Student: The target is a GAF domain-containing protein from Alphaproteobacteria.

Target sequence: MTDTLKPSTDFRSAIEATNDPAVAWAALQRLADVLFGVKLFTVSTVDMTAGLSRRLFTSDPASYPVSGTKPISKDAWYEQVVAGRQNFIKNTLAEISGHFPDYELIGSLGCGSVLNMPVVLGGEVVGTVNCLGAEHHFTPQRIAASEHLRLPALAAFLIFHNAGRG

Starting binder: SLEEFKAYAAERGITELPDLVDFAAQEMFIYSGPGGPLSTEEARRAFRRYRALYVELRERAAQ

Predicted starting complex, target first:
């Protein structure tokens, strides 16, 4: 059994000490890495009122920089993750290539698996936490472990939304 | 090409190297990730092109 108490307490301590979203995202990345391992970690917003998405945080700013917004397309991924509030998980680069135009860059980073976890606040998906690893990284055990990230992810999004009120 | 990209950026008032890096990153983002028809061969080619431009511009900015 993976001991989740200490990593979760470490995350709590980190976010109690800050009102800076960047610190909260970094703490979330560390938690994800301890819980199930991550090679590439990003956080994106989903703003359905505006129809826009934005990358807020990246563990690899050279390859995946933060930038402006892009339109949200209502495709199969949207129907599963945003409308359906279900994780999107693929374990091979071949599977990723059917959904991600950037699959070659993903592969060049040593990645071949993806978890896109929707974050729900107030009845709406407000964003995704995105974790990539090597091919076959997301075993059933790691998928189960990743559910421990869901509440911490919500907490980090609350810090982000609170900072945007100023 | 880089020169074509610079002309495209200049139409939008973007001429300085750090701003060109950001503009390439923005274009790269638009064609990345899941998003319906953007996963077509056109989206793959666009991502590949803007990533190559982004990498080159970042290298120049780092000098």
């Amino acid at each position: 059994m993976t001991d989740t108490l200490k990593p979760s307490t470490d995350f709590r301590s980190a976010i109690e000490a800050t009102n800076d979203p960047a610190v909260a995202w970094a703490a979330l990345q560390r938690l994800a890495d301890v819980l199930f391992g991550v090679k590439l970690f990003t956080v994106s917003t989903v703003d359905m009122t505006a129809g826009l998405s934005r990358r807020l945080f990246t563990s690899d700013p050279a390859s995946y920089p933060v930038s402006g917004t892009k339109p949200i397309s209502k495709d199969a991924w949207y129907e599963q993750v945003v409308a359906g509030r279900q994780n999107f998980i693929k374990n091979t680069l071949a599977e990723i290539s059917g959904h991600f135009p950037d699959y070659e860059l993903i592969g060049s980073l040593g990645c071949g698996s993806v978890l896109n976890m929707p974050v729900v606040l107030g009845g709406e998906v407000v964003g995704t936490v995105n974790c990539l690893g090597a091919e076959h990284h997301f075993t059933p055990q790691r998928i189960a472990a990743s559910e421990h990230l869901r509440l911490p992810a919500l907490a980090a999004f609350l810090i982000f939304h609170n900072a945007g009120r100023g | 090409s880089l020169e074509e990209f610079k002309a495209y950026a200049a139409e939008r008032g973007i001429t300085e190297l750090p701003d060109l890096v950001d503009f390439a990153a923005q274009e790269m983002f638009i064609y990345s990730g899941p998003g319906g028809p953007l996963s077509t061969e056109e989206a793959r080619r666009a991502f590949r092109r803007y990533r190559a431009l982004y990498v080159e511009l970042r290298e120049r900015a780092a000098q």

Tutor: All structures and binding outcomes here are computed predictions, and none has been measured.

Student: The first step swaps the binder's isoleucine 30 to phenylalanine and arginine 58 to proline. What happens?

Tutor: It ranks far worse, with no reliable pose. Ile30 only grazed target Thr69 and Lys70, while Arg58 hydrogen-bonded to the backbone of target Ala62. Proline cannot keep that bond and may disrupt the helix, but either swap could be responsible. The start remains the reference.

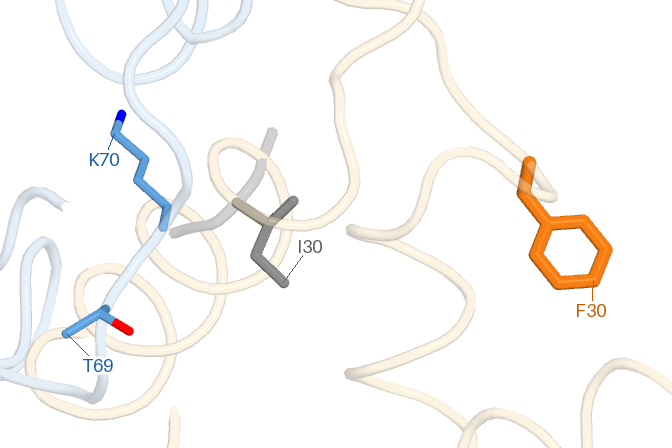
Isoleucine 30 to phenylalanine, overlaid on the earlier pose near target Thr69 and Lys70, with the old side chain gray, the new orange and target residues blue. Only one of the repeated predictions is pictured each time, with dashes for its possible hydrogen bonds; the text goes by what most predictions agree on, which may be fewer bonds.

Student: And glycine 36 to proline with threonine 40 to leucine?

Tutor: Computed binding goes up, making this the reference. Gly36, in the binder's loop, only brushed target Ser73, and Thr40, in the following helix, had no lasting contact. Both replacements rest against target Pro101, and Leu40 also reaches target Gly98. Added nonpolar contact plausibly helps, though the swaps share the credit.

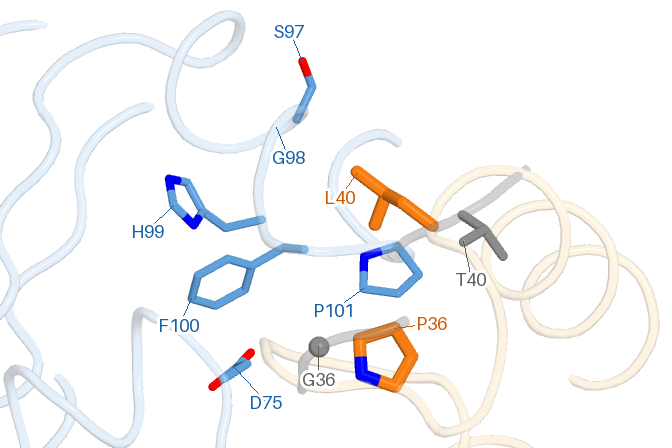
Glycine 36 to proline and threonine 40 to leucine, near target Gly98 and Pro101.

Student: What about glutamine 26 to glutamate and leucine 53 to valine?

Tutor: The pair is predicted to be tolerated, without displacing the reference. Glu26 still touches target Gly68 but loses glutamine's hydrogen bonds to the target backbone there and at Thr69. New contacts, including binder Asp22 with target Ser67, may compensate. Position 53 stays off the interface.

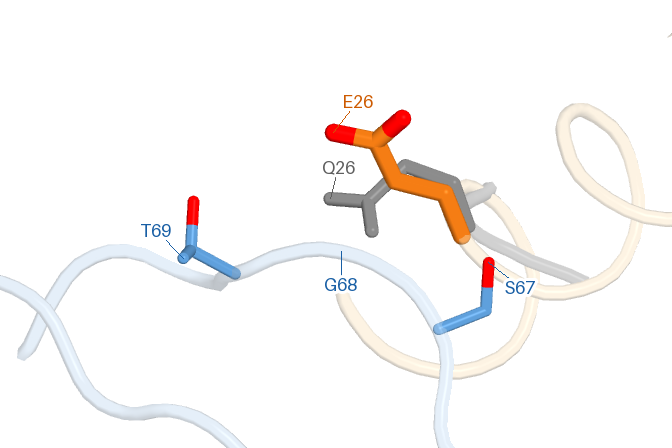
Glutamine 26 to glutamate, beside target Ser67, Gly68 and Thr69.

Student: Phenylalanine 47 to tyrosine, with arginine 58 to glutamate?

Tutor: This comes out far behind in the prediction, and its placement is uncertain. Phe47 lay against target Asp102 and Leu105, where an extra hydroxyl might fit poorly. Glutamate also cannot donate arginine's hydrogen bond to target Ala62.

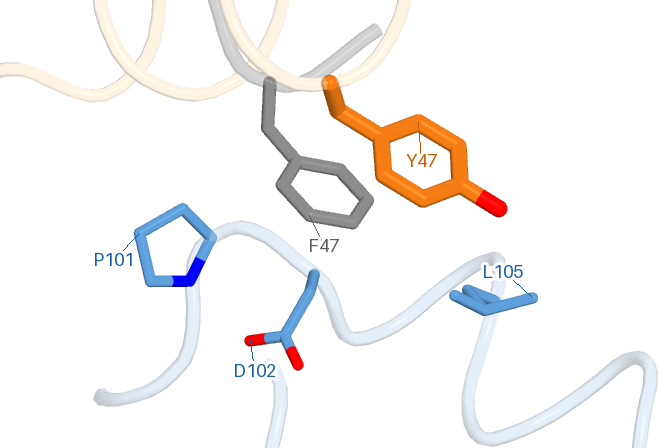
Phenylalanine 47 to tyrosine, overlaid on the earlier pose near target Asp102 and Leu105.

Student: Proline 34 to tyrosine, with arginine 51 to leucine?

Tutor: That ranks much lower, without a trustworthy pose. Pro34 nestled against target Trp77 and Phe100, and Arg51 against target Leu105. Losing proline's compact, rigid ring could upset the loop, but the swaps cannot be separated.

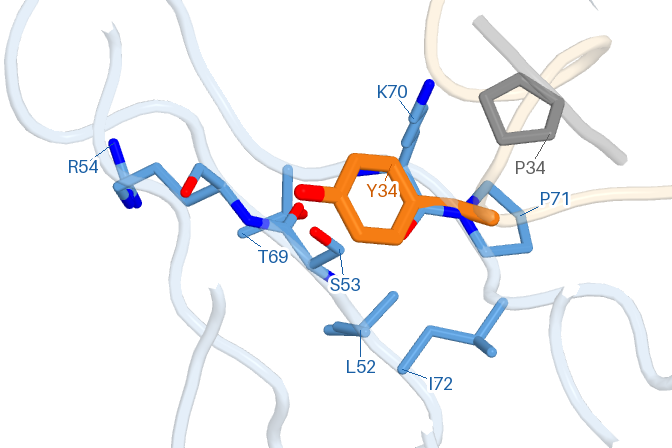
Proline 34 to tyrosine, overlaid on the earlier pose near target Lys70, Pro71 and Ile72.

Student: How do glycine 35 to serine and arginine 44 to leucine fare?

Tutor: Computed binding drops sharply, and the binder moves. Gly35's backbone bonded to target Ser73 and Asp75, while Arg44 lay against target Pro101 and Tyr103. Neither replacement holds a contact, so two footholds disappear together.

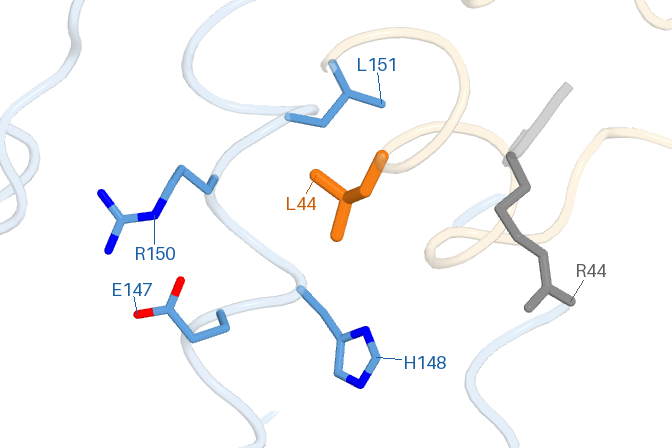
Arginine 44 to leucine, with the old binder overlaid on the new pose, near target Glu147, His148, Arg150 and Leu151.

Student: Glycine 33 to serine, with leucine 40 to serine?

Tutor: They are predicted to be very damaging. Ser33 keeps the backbone bond to target Asp102 and even adds a side-chain bond. However, Ser40 loses leucine's contact with target Gly98 and Pro101, and the binder's Gly35 releases target Asp75. Those losses may outweigh the gain.

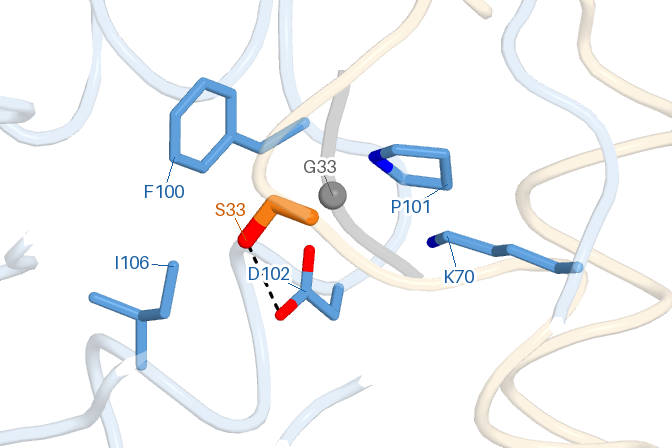
Glycine 33 to serine, near target Phe100, Pro101 and Asp102.

Student: Proline 34 to phenylalanine, with arginine 58 to isoleucine?

Tutor: The design ranks far lower. Phe34 keeps target Trp77 and Phe100 and adds Phe88 and His99, while Ile58 loses target Ala62. That loss or a less rigid loop could be the cost; a wider aromatic contact does not ensure a better prediction.

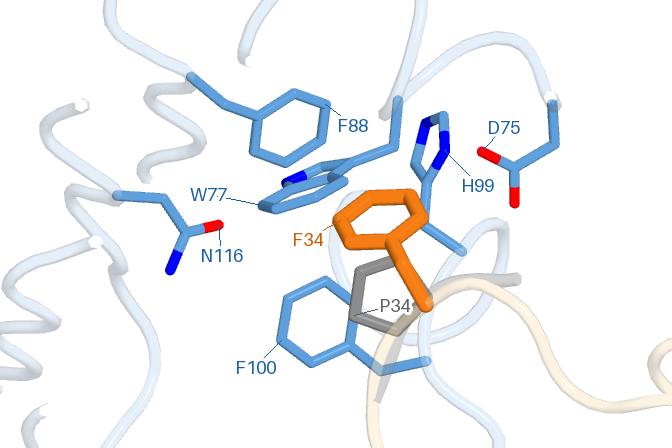
Proline 34 to phenylalanine, among target Trp77, Phe88, His99 and Phe100.

Student: Glutamine 26 to glutamate, now with isoleucine 30 to glycine?

Tutor: It falls far behind in the prediction, with no dependable pose. Glu26 was tolerated earlier, so suspicion falls on Gly30. Isoleucine scarcely touched target Lys70, which suggests that glycine weakens the binder's helix.

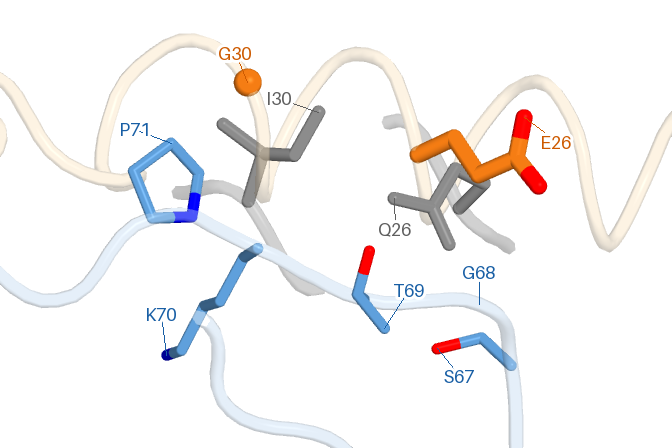
Glutamine 26 to glutamate and isoleucine 30 to glycine, overlaid on the earlier pose along target Ser67 to Pro71.

Student: Serine 1 to methionine, with glycine 35 to asparagine?

Tutor: This comes out ahead in the prediction and becomes the reference. Where glycine offered only backbone bonds, asparagine's side chain bonds to target Asp75 and the Ser73 backbone, and rests against target Trp77. The binder's Ile30 and Pro36 gain backbone bonds too. Position 1 makes no steady contact, so Asn35 is the likelier contributor, though it isn't isolated.

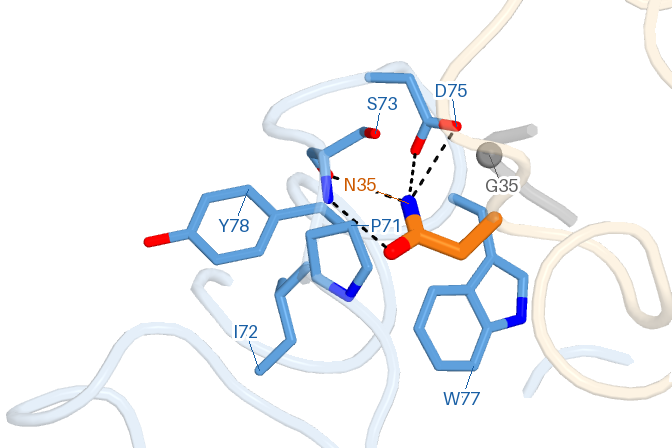
Glycine 35 to asparagine, beside target Ser73, Asp75 and Trp77.

Student: Asparagine 35 to glutamine, with arginine 58 to histidine?

Tutor: Computed binding goes down. The longer amide keeps asparagine's partners, but the binder's Ile30 and Pro36 lose their backbone bonds, and His58 lets go of target Ala62. Either swap may contribute.

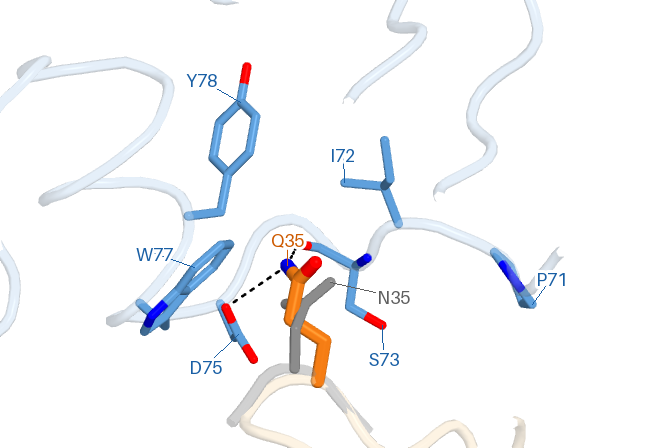
Asparagine 35 to glutamine, beside target Ser73, Asp75 and Trp77.

Student: Arginine 44 to glutamine and arginine 51 to glutamine?

Tutor: They rank about level with the reference, which stays. Like arginine, Gln44 bonds to the backbone of target Ser97 and lies against Pro101 and Tyr103. Gln51 only skims target Leu105. Neither positive charge appears essential.

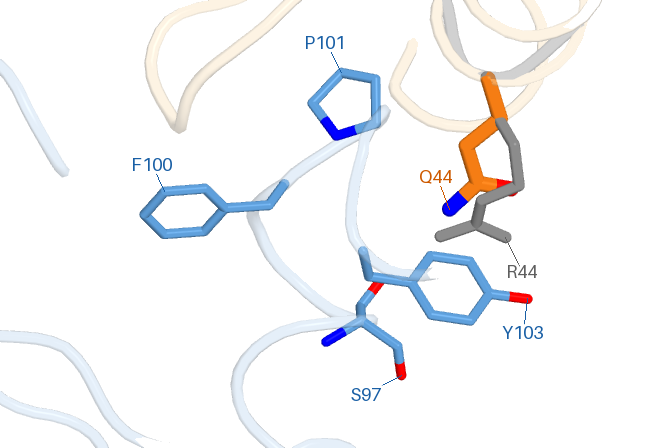
Arginine 44 to glutamine, near target Ser97, Pro101 and Tyr103.

Student: Asparagine 35 to histidine, with alanine 43 to methionine?

Tutor: This ranks worse. His35 loses all of asparagine's contacts, while Met43 merely touches target Pro101 as alanine did. A ring may suit the site by target Ser73 and Asp75 less well than a small amide.

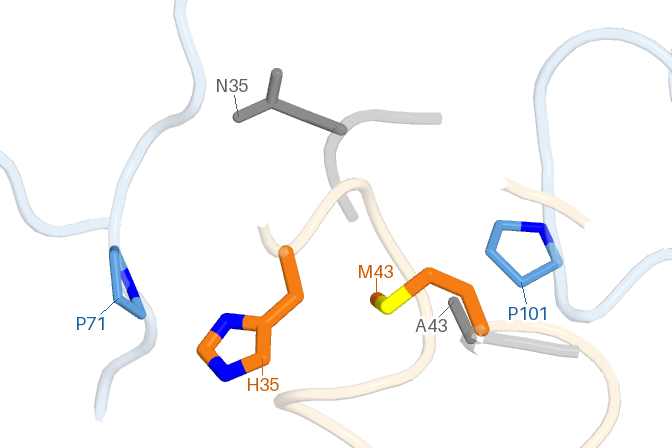
Asparagine 35 to histidine and alanine 43 to methionine, with the old binder overlaid on the new pose, near target Pro71 and Pro101.

Student: Serine 32 to methionine, with tyrosine 54 to arginine?

Tutor: The prediction puts this far behind. Arg54 retains tyrosine's contacts with target Ala62 and Pro65. Met32, however, loses serine's backbone bond to target Lys70 and its contact with Asp102, hinting that this loop position needs a small residue.

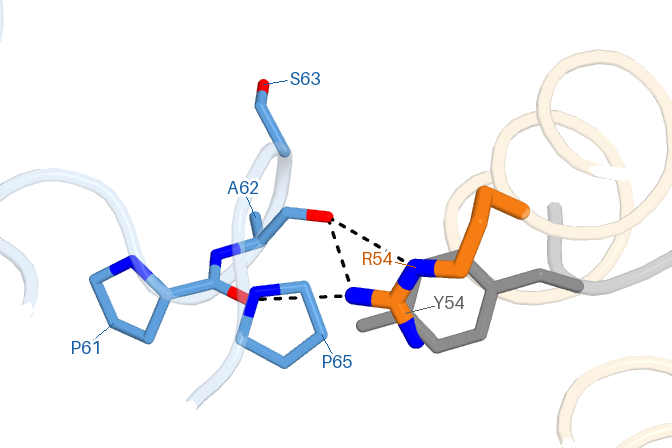
Tyrosine 54 to arginine, near target Ala62 and Pro65.

Student: Phenylalanine 29 to proline, with glycine 33 to alanine?

Tutor: Computed binding falls steeply, and the binder repositions. Phe29 covered target Arg54, Arg55 and Gly68 through Lys70; proline gives all that up and probably distorts the helix. Ala33 also loses glycine's backbone bond to target Asp102.

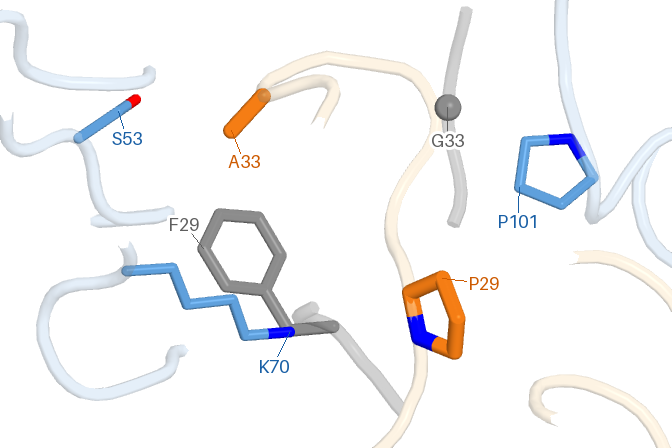
Phenylalanine 29 to proline and glycine 33 to alanine, with the old binder overlaid on the new pose, near target Ser53, Lys70 and Pro101.

Student: Asparagine 35 to arginine, with proline 36 to threonine?

Tutor: That is predicted to be severely damaging. Arg35 trades the bonds to target Ser73 and Asp75 for one to target Ser53, bringing its positive charge near target Lys70, where repulsion is plausible. Thr36 keeps its backbone bond but loses target Pro101.

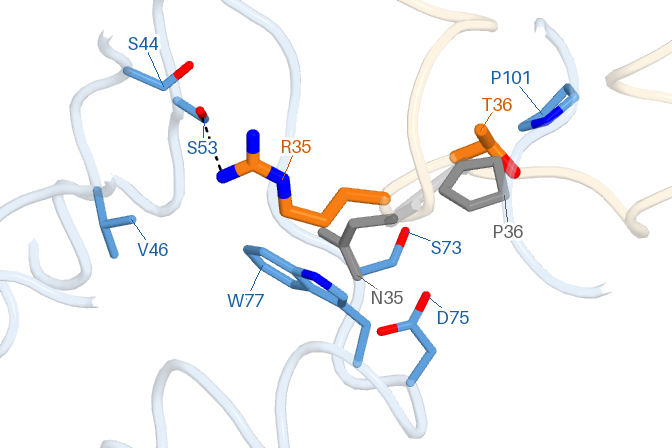
Asparagine 35 to arginine and proline 36 to threonine, near target Ser53, Ser73, Asp75 and Pro101.

Student: Glutamine 26 to aspartate, with proline 34 to alanine?

Tutor: It ranks lower, in an altered pose. Of glutamine's bonds to target Ser67, Gly68 and Thr69, the shorter aspartate keeps only Gly68. Ala34 loses target Trp77 and Phe100, and the binder's Phe29 slips from several partners. Both replacements may be too small.

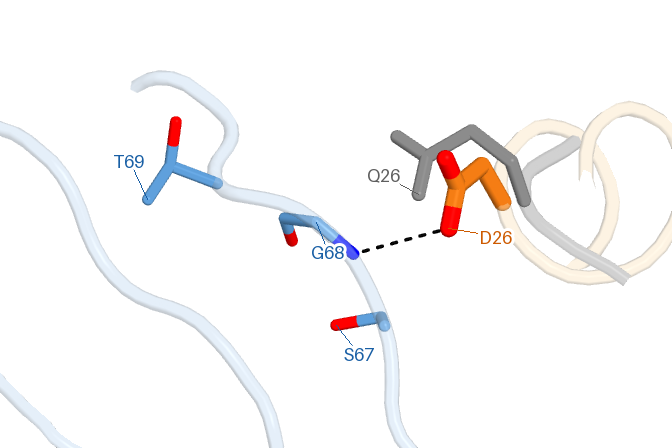
Glutamine 26 to aspartate, beside target Ser67, Gly68 and Thr69.

Student: Which design is best overall?

Tutor: The one carrying serine 1 to methionine, glycine 35 to asparagine, glycine 36 to proline and threonine 40 to leucine. It ranks far better than the start, with a confidently predicted interface.

Final binder: MLEEFKAYAAERGITELPDLVDFAAQEMFIYSGPNPPLSLEEARRAFRRYRALYVELRERAAQ

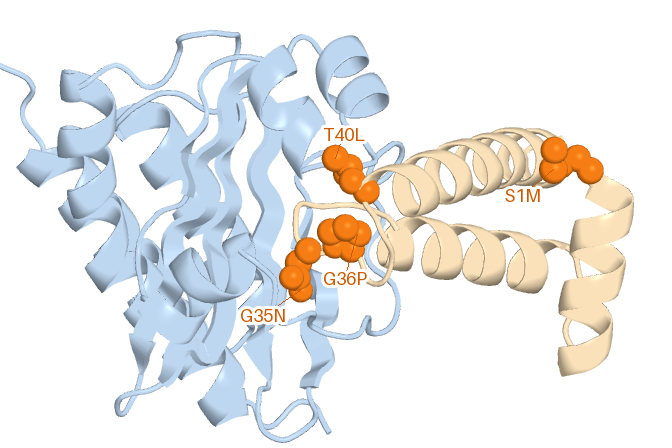
The final complex, with the target pale blue, the binder pale orange and side chains differing from the start as orange spheres.

Student: So what does this target want from a binder?

Tutor: The predictions favor a closely fitted loop: small Ser32 and Gly33 bonding through their backbones to target Lys70 and Asp102, Pro34 against target Trp77 and Phe100, and a short amide at 35 for target Ser73 and Asp75. Nonpolar Pro36 and Leu40 cover target Pro101.

On the helices, they favor keeping aromatic Phe29 and Phe47, a long polar side chain at 44, and Arg58 bonding to target Ala62. The binder's Tyr54 against target Pro65 and its Arg48 salt bridge to target Glu104 persist, though their importance is unproven. Positions 26 and 51 allow some variation.

Since swaps come in pairs, the warnings are tentative, but the predictions argue against proline or glycine in these helices, bulky residues at 32 and 34, histidine or arginine at 35, and giving up the contacts at 40 or 58.